The binder covers a patch of protein adenylyltransferase where aromatic and aliphatic side chains, mostly from one helix, lie beside several acidic ones.

Target sequence: MVENSPVAPSRDTIQFMAILRQNLPEISRKYKVSYLGIFGSYVRGEQGPESDLDILVEFEEAPGFFEYIQLEDYLSEILGVKVDLVMKSALKPAIGKHILEEVVAV

Starting minibinder, 88 residues: GYKLIINKDFIEVEVNLVDKNGRIVKARVAGKSSSRKARKLVEIVLGTYLYSKLKGLYVSPDGLIEYLEYKAGLSESEILEFLEIEPQ

Co-folded model of the target and the binder:
Amino acid sequence: MVENSPVAPSRDTIQFMAILRQNLPEISRKYKVSYLGIFGSYVRGEQGPESDLDILVEFEEAPGFFEYIQLEDYLSEILGVKVDLVMKSALKPAIGKHILEEVVAV
Amino acid sequence: GYKLIINKDFIEVEVNLVDKNGRIVKARVAGKSSSRKARKLVEIVLGTYLYSKLKGLYVSPDGLIEYLEYKAGLSESEILEFLEIEPQ
Repeated sequence: MVENSPVAPSRDTIQFMAILRQNLPEISRKYKVSYLGIFGSYVRGEQGPESDLDILVEFEEAPGFFEYIQLEDYLSEILGVKVDLVMKSALKPAIGKHILEEVVAV
Repeated sequence: GYKLIINKDFIEVEVNLVDKNGRIVKARVAGKSSSRKARKLVEIVLGTYLYSKLKGLYVSPDGLIEYLEYKAGLSESEILEFLEIEPQ
């Protein structure tokens, strides 16, 4: 593990990033995703056995409810962990600042 | 908002969803409290309302029915036995 900043990704996070990058062309095309990033406990190395994987997303076009759920479920399936999908546009400014400081872009 | 009623004989939820045009879509599920289908649909519809509010998502009538088919494993006709959707 290379530690060149205060927020270094965990080993699990590196594996999740590889899977996301491999699938990113299809995810972007099918769900009109313009950005994905990992944040939260997995990035900070604080994850427990029941921790959700926090993924930050931006869309080119706002999705409907079912489309959003389908993406969240799909991500959970390919990563083998429960994904909590969070839209950047839905973040409150104070919480958003902290997330953006630690997020690891896909 | 939402309204939830649960008693020994009856279960009901009513939610106000917002579609992509900003219009209120009132959805109501009601049935006997002994009905597994009614209980499952009430749970999913309430969850849909709460999640849509949390995430800032719109929900259309067709989108709700598709999601209920997916999540509950029921056909549209089975769902419509319990579900009533009223555009506002």

Every structure and effect here comes from a computer model's assessment of the interface, with nothing measured in a lab. Each step alters the reference, meaning the best design so far. Residues belong to the binder unless marked as the target's.

## Step 1

Problem: Ser52 touches target Phe65, Gly56 grazes target Met87, Leu57 lies against target Phe65, Tyr68 and Met87, and Glu66 meets target Phe66. What follows from Ser52Met, Gly56Val, Leu57Lys and Glu66Ile?

Solution: They are predicted to weaken binding greatly, leaving no reliable placement. Burying a charge at 57 is one possible cause.

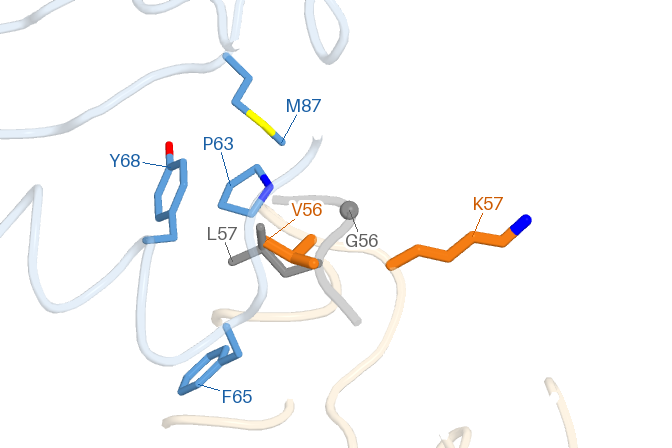
Leu57Lys and Gly56Val, overlaid on the earlier pose, with old side chains gray, new ones orange, and target Pro63, Phe65, Tyr68 and Met87 blue. Dashes in these pictures mark polar contacts in a single prediction; some don't hold up in repeat predictions, and the text doesn't count them.

## Step 2

Problem: How do Gly56Leu and Leu57His fare in that same loop over target Phe65, Tyr68 and Met87?

Solution: The calculation strongly disfavors them and cannot dock the binder confidently. The loop may need glycine's flexibility, leucine's hydrophobicity or both.

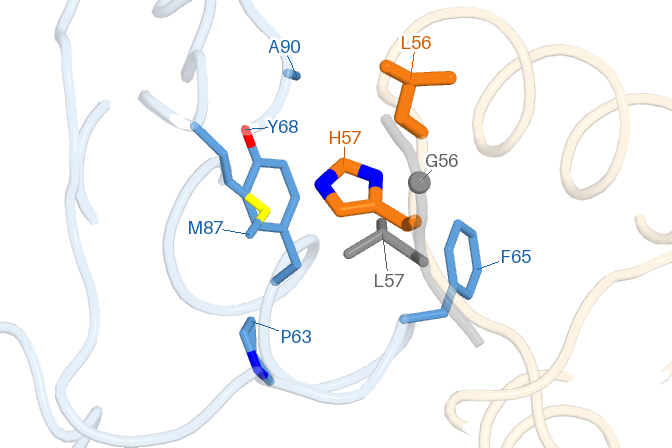
Leu57His and Gly56Leu near target Phe65, Tyr68 and Met87.

## Step 3

Problem: Tyr67, in the second helix, rests against target Phe65 and Phe66. What does Tyr67Arg do?

Solution: It is expected to hurt badly, and the pose becomes uncertain. A charged group probably cannot replace a ring against two phenylalanines.

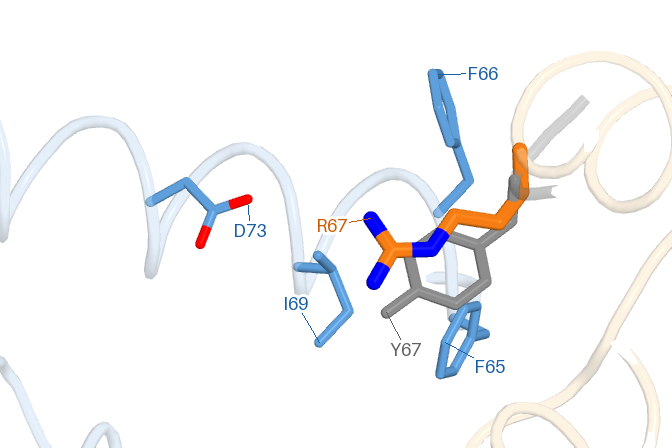
Tyr67Arg beside target Phe65 and Phe66.

## Step 4

Problem: Tyr51, in the first helix, touches target Phe65, Tyr68 and Ile69 and hydrogen-bonds to target Glu72. Lys71 has no steady partner. What about Tyr51Lys with Lys71Arg?

Solution: The pair is predicted to strengthen binding and enters the reference. Lys51 still touches target Phe65 and Ile69 and forms a salt bridge with target Glu72, while Arg71 pairs with target Asp73. Both plausibly suit this acidic edge.

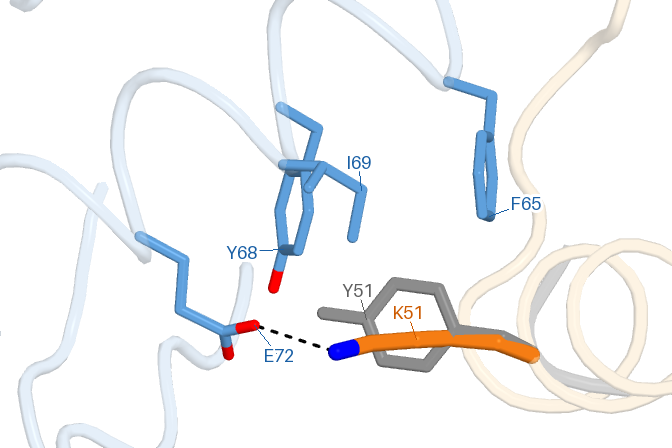
Tyr51Lys among target Phe65, Tyr68, Ile69 and Glu72.

## Step 5

Problem: Lys55, in the first helix, touches target Tyr68, pairs with target Asp84 and hydrogen-bonds to target Leu85's backbone. How does Lys55Ile compare?

Solution: Predicted binding is about level, so the reference stays. Isoleucine keeps only target Tyr68, while Leu57 gains target Pro63. Hydrophobic packing may offset the lost polar bonds.

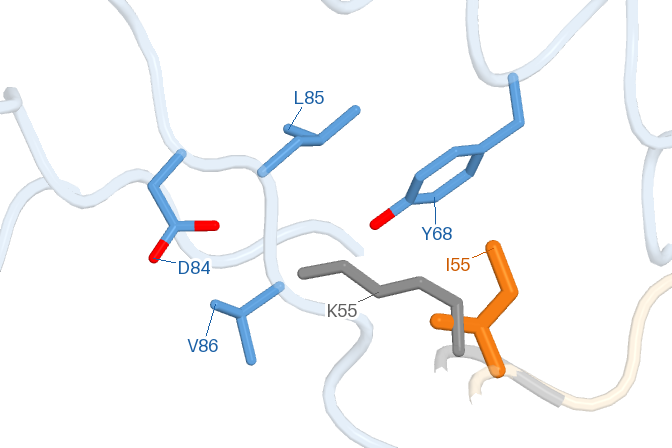
Lys55Ile near target Tyr68, Asp84 and Leu85.

## Step 6

Problem: Lys51 spans target Phe65, Ile69 and Glu72, and Gly63, in the second helix, skims target Phe66. What comes of Lys51Arg with Gly63Ala?

Solution: This variant is less likely to bind, by the model. Without a dependable pose, neither substitution can be singled out.

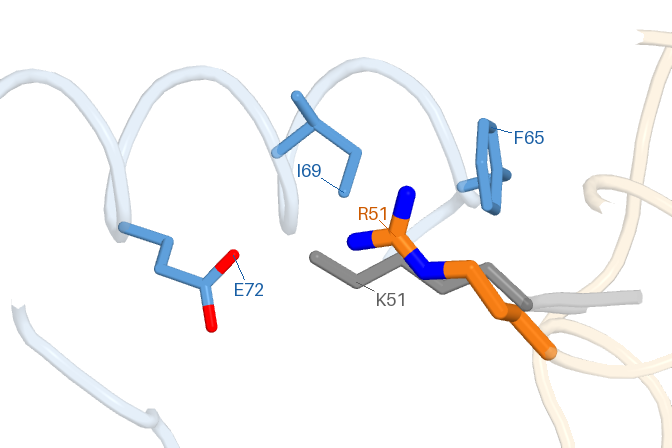
Lys51Arg beside target Phe65, Ile69 and Glu72.

## Step 7

Problem: Tyr70, in the second helix, covers target Phe66 and hydrogen-bonds to target Asp73. What does Tyr70Met change?

Solution: It is expected to hurt. Methionine keeps the packing but loses the hydrogen bond. The Lys55 and Arg71 salt bridges and Ser52's contact also go, suggesting that tyrosine steadies the wider interface.

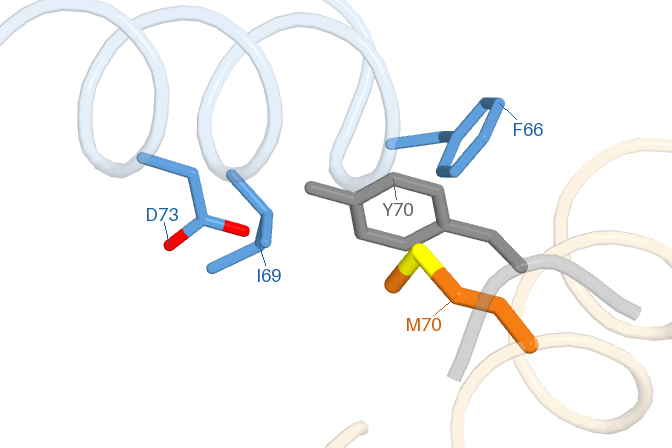
Tyr70Met near target Phe66, Ile69 and Asp73.

## Step 8

Problem: Gly63 hardly reaches target Phe66. What happens with Gly63Asp?

Solution: The calculation favors it, and it joins the reference. Asp63 only brushes target Gly64, Phe65 and Phe66, while Lys55 loses target Tyr68 and Tyr58 loses target Pro63 and Gly64. These contacts leave the gain unexplained, though a negative charge generally suits the start of a helix, as found here on the target.

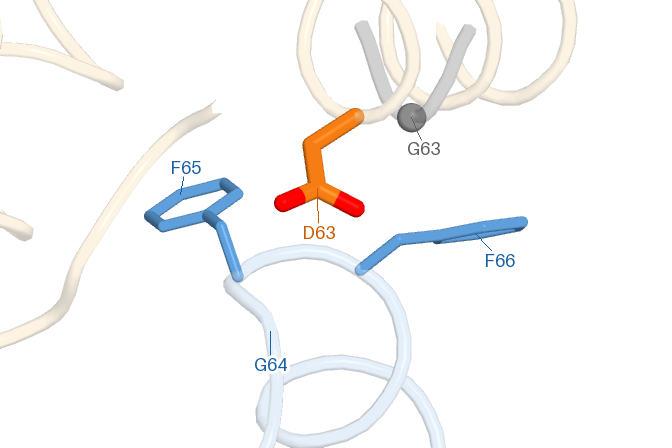
Gly63Asp facing target Gly64, Phe65 and Phe66.

## Step 9

Problem: Thr48, in the first helix, touches target Phe65. Does Thr48Ser matter?

Solution: Removing this methyl group is predicted to weaken binding sharply. Serine touches the same ring, so the contacts offer no explanation.

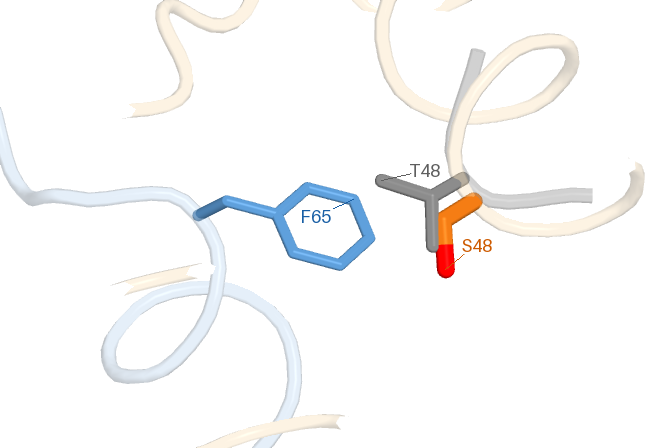
Thr48Ser beside target Phe65.

## Step 10

Problem: Ile5Lys, Ala27Val and Arg36Lys alter residues without steady target contacts, while Lys51Tyr replaces the partner of target Phe65, Ile69 and Glu72. What results?

Solution: The set is disfavored by the calculation. Tyr51 regains target Tyr68 but trades the salt bridge for a hydrogen bond, and Tyr58 loses its backbone bond to target Phe65. The lost charge may matter, as may the other substitutions.

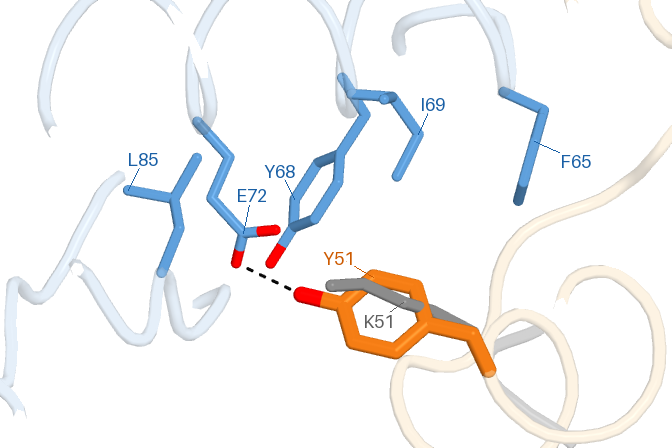
Lys51Tyr among target Phe65, Tyr68, Ile69 and Glu72.

## Step 11

Problem: Lys55 bonds to target Asp84 and Leu85, and Arg71 to target Asp73. How do Lys55Phe and Arg71Val perform?

Solution: Together they are expected to hurt. Phe55 reaches target Tyr68, Met87 and Ala90, but Leu57 loses target Met87 and Val71 has no steady partner. The added packing apparently fails to repay the losses.

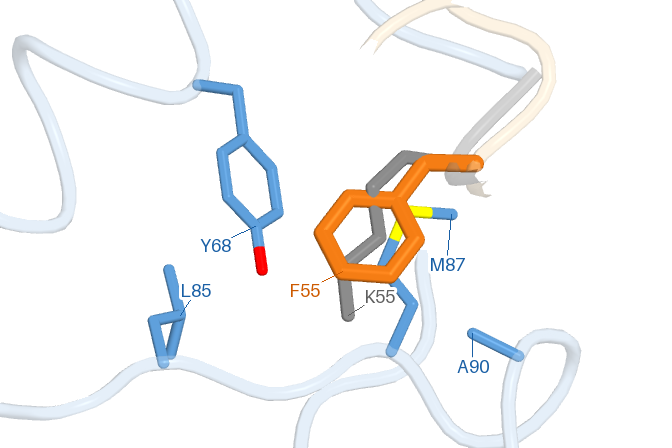
Lys55Phe near target Tyr68, Met87 and Ala90, with the old binder overlaid on the new pose.

## Step 12

Problem: Leu50 and Leu54 lack steady target contacts, Lys55 bonds to target Asp84 and Leu85, and Tyr58 shares a backbone hydrogen bond with target Phe65. What of Leu50Tyr, Leu54Glu, Lys55Ile and Tyr58Pro?

Solution: The combination is more likely to bind, by the model, and becomes the reference. Ile55 lies against target Phe65 and Tyr68, while Asp63 now touches target Phe65 and bonds to target Phe66's backbone. Tyr50 has no steady contact, Glu54 sits near the like-charged target Asp84, Pro58 only grazes target Phe65, and Leu57 leaves that ring. Better seating of Asp63 may contribute, but no single substitution can take the credit.

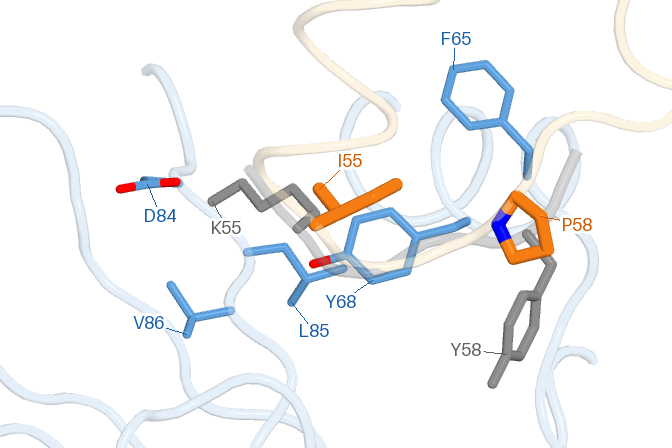
Lys55Ile and Tyr58Pro near target Phe65, Tyr68 and Asp84.

## Step 13

Problem: Thr48 still touches target Phe65. What does Thr48Ser do in this reference?

Solution: Here it is predicted to strengthen binding, and it is kept. Ser48 retains the contact, and Asp63 gains packing against target Phe66. The contrast with step 9 suggests that step 12 changed which side chain fits best.

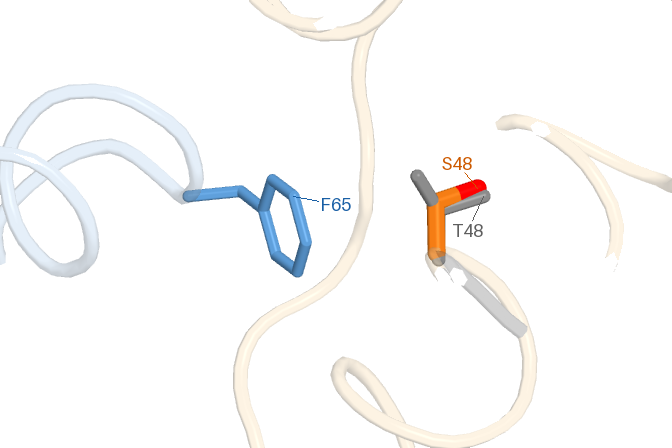
Thr48Ser next to target Phe65.

## Step 14

Problem: Leu57 now nestles among target Phe65, Tyr68 and Met87. How does Leu57Phe fare?

Solution: The calculation strongly disfavors it. Phe57 keeps those partners and adds target Pro63, but Asp63 loses its packing against target Phe66. The larger ring may shift the binder.

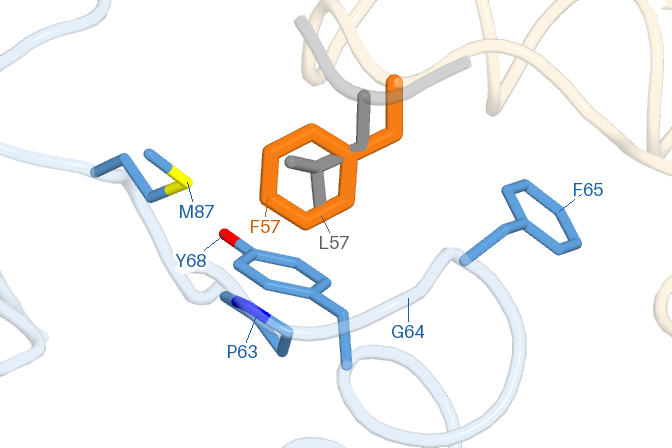
Leu57Phe among target Pro63, Phe65, Tyr68 and Met87.

## Step 15

Problem: Asp63 touches target Phe65 and Phe66 and hydrogen-bonds to the backbone of both. What follows from Asp63Gln?

Solution: Binding is far less likely, by the model. Gln63 merely skims target Gly64 and Phe65, and both bonds vanish. The short carboxylate probably caps the target helix's exposed backbone NH groups better than a longer, neutral amide.

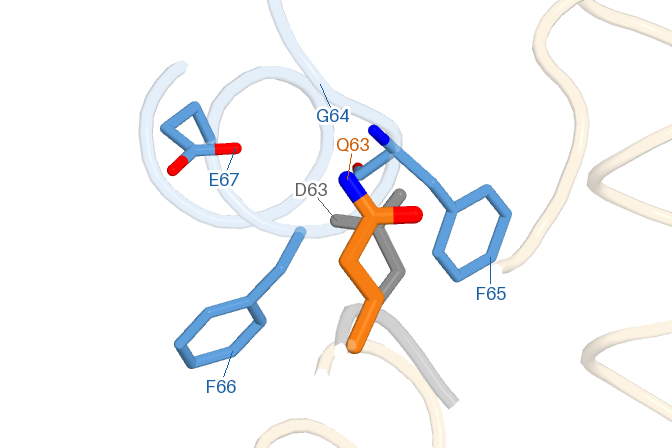
Asp63Gln facing target Gly64, Phe65 and Phe66.

## Step 16

Problem: Arg71 forms a salt bridge with target Asp73. What does Arg71Lys do?

Solution: Predicted binding hardly changes, and Arg71 stays. Lysine makes no steady contact, so this bridge seems dispensable here.

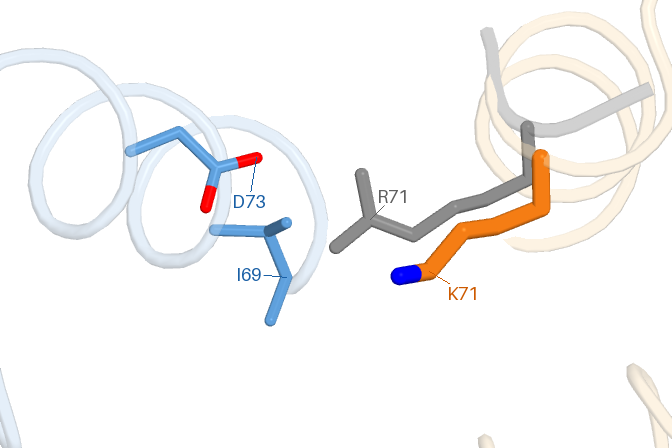
Arg71Lys near target Ile69 and Asp73.

## Step 17

Problem: Ile55 rests on target Phe65 and Tyr68. What happens with the reversal Ile55Lys?

Solution: It is expected to hurt greatly. Lysine keeps target Tyr68, pairs with target Glu72 and Asp84 and bonds to target Leu85, yet loses target Phe65, while Asp63 loses its packing against target Phe66. Given the tie in step 5, isoleucine's advantage probably depends on the substitutions adopted since.

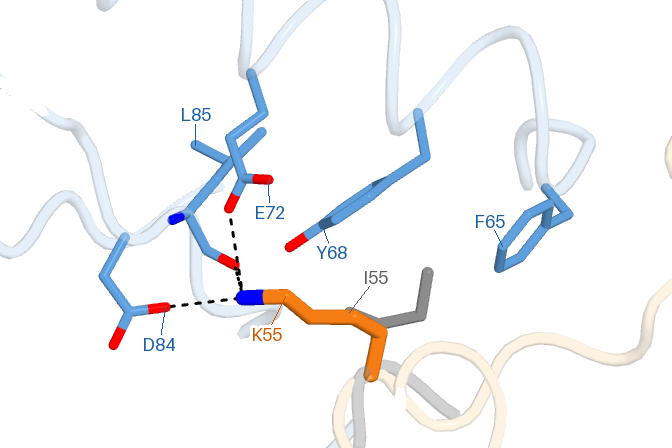
Ile55Lys among target Phe65, Tyr68, Glu72 and Asp84.

## Step 18

Problem: Lys51 touches target Phe65 and Ile69 and pairs with target Glu72. How does Lys51Trp compare?

Solution: It is predicted to weaken binding severely. Tryptophan retains only target Phe65, suggesting that this site prefers a slender chain with a charged tip.

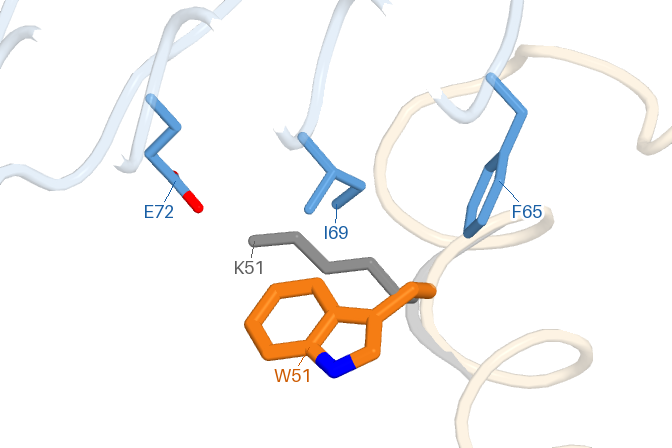
Lys51Trp beside target Phe65, Ile69 and Glu72.

## Step 19

Problem: Glu66, in the second helix, leans on target Phe66. Does Glu66Asp matter?

Solution: The calculation shows little preference, so Glu66 remains. Aspartate keeps the contact, which apparently tolerates a shorter chain.

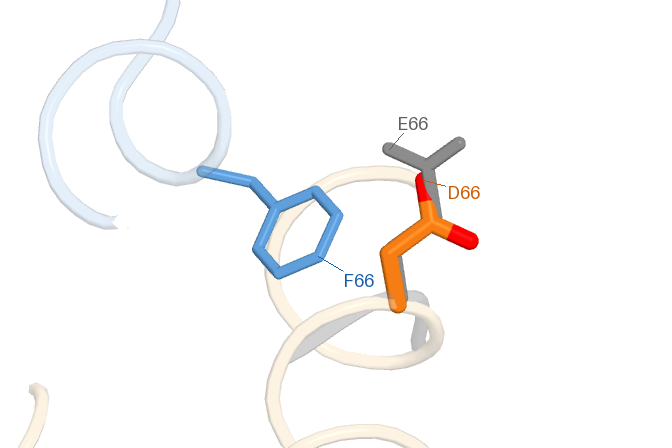
Glu66Asp beside target Phe66.

## The resulting design

The best design is the reference from step 13, predicted to bind far better than the start. It carries Thr48Ser, Leu50Tyr, Tyr51Lys, Leu54Glu, Lys55Ile, Tyr58Pro, Gly63Asp and Lys71Arg.

Final sequence: GYKLIINKDFIEVEVNLVDKNGRIVKARVAGKSSSRKARKLVEIVLGSYYKSKEIGLPVSPDDLIEYLEYRAGLSESEILEFLEIEPQ

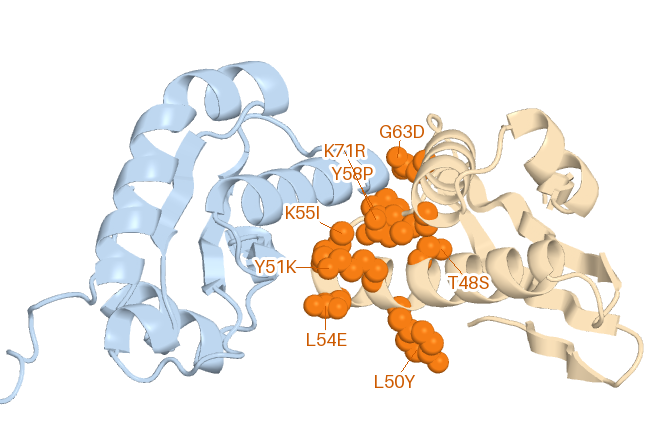
The final complex, with the target pale blue, the binder pale orange and side chains that differ from the start as orange spheres.

The predictions favor well-fitted hydrophobic cover for target Phe65, Phe66 and Tyr68: aliphatic side chains at binder positions 55 and 57, and tyrosines at 67 and 70. They also favor aspartate at 63, bonding to the backbone where the target helix begins, and lysine at 51, reaching target Glu72. Serine at 48 and isoleucine at 55 are preferred only in the later designs, while 66 and 71 tolerate conservative substitutions.

They disfavor positive charge at 67, bulky rings at 51 or 57, and glutamine at 63. Extra salt bridges are not expected to help if they cost the fit around the target's two phenylalanines.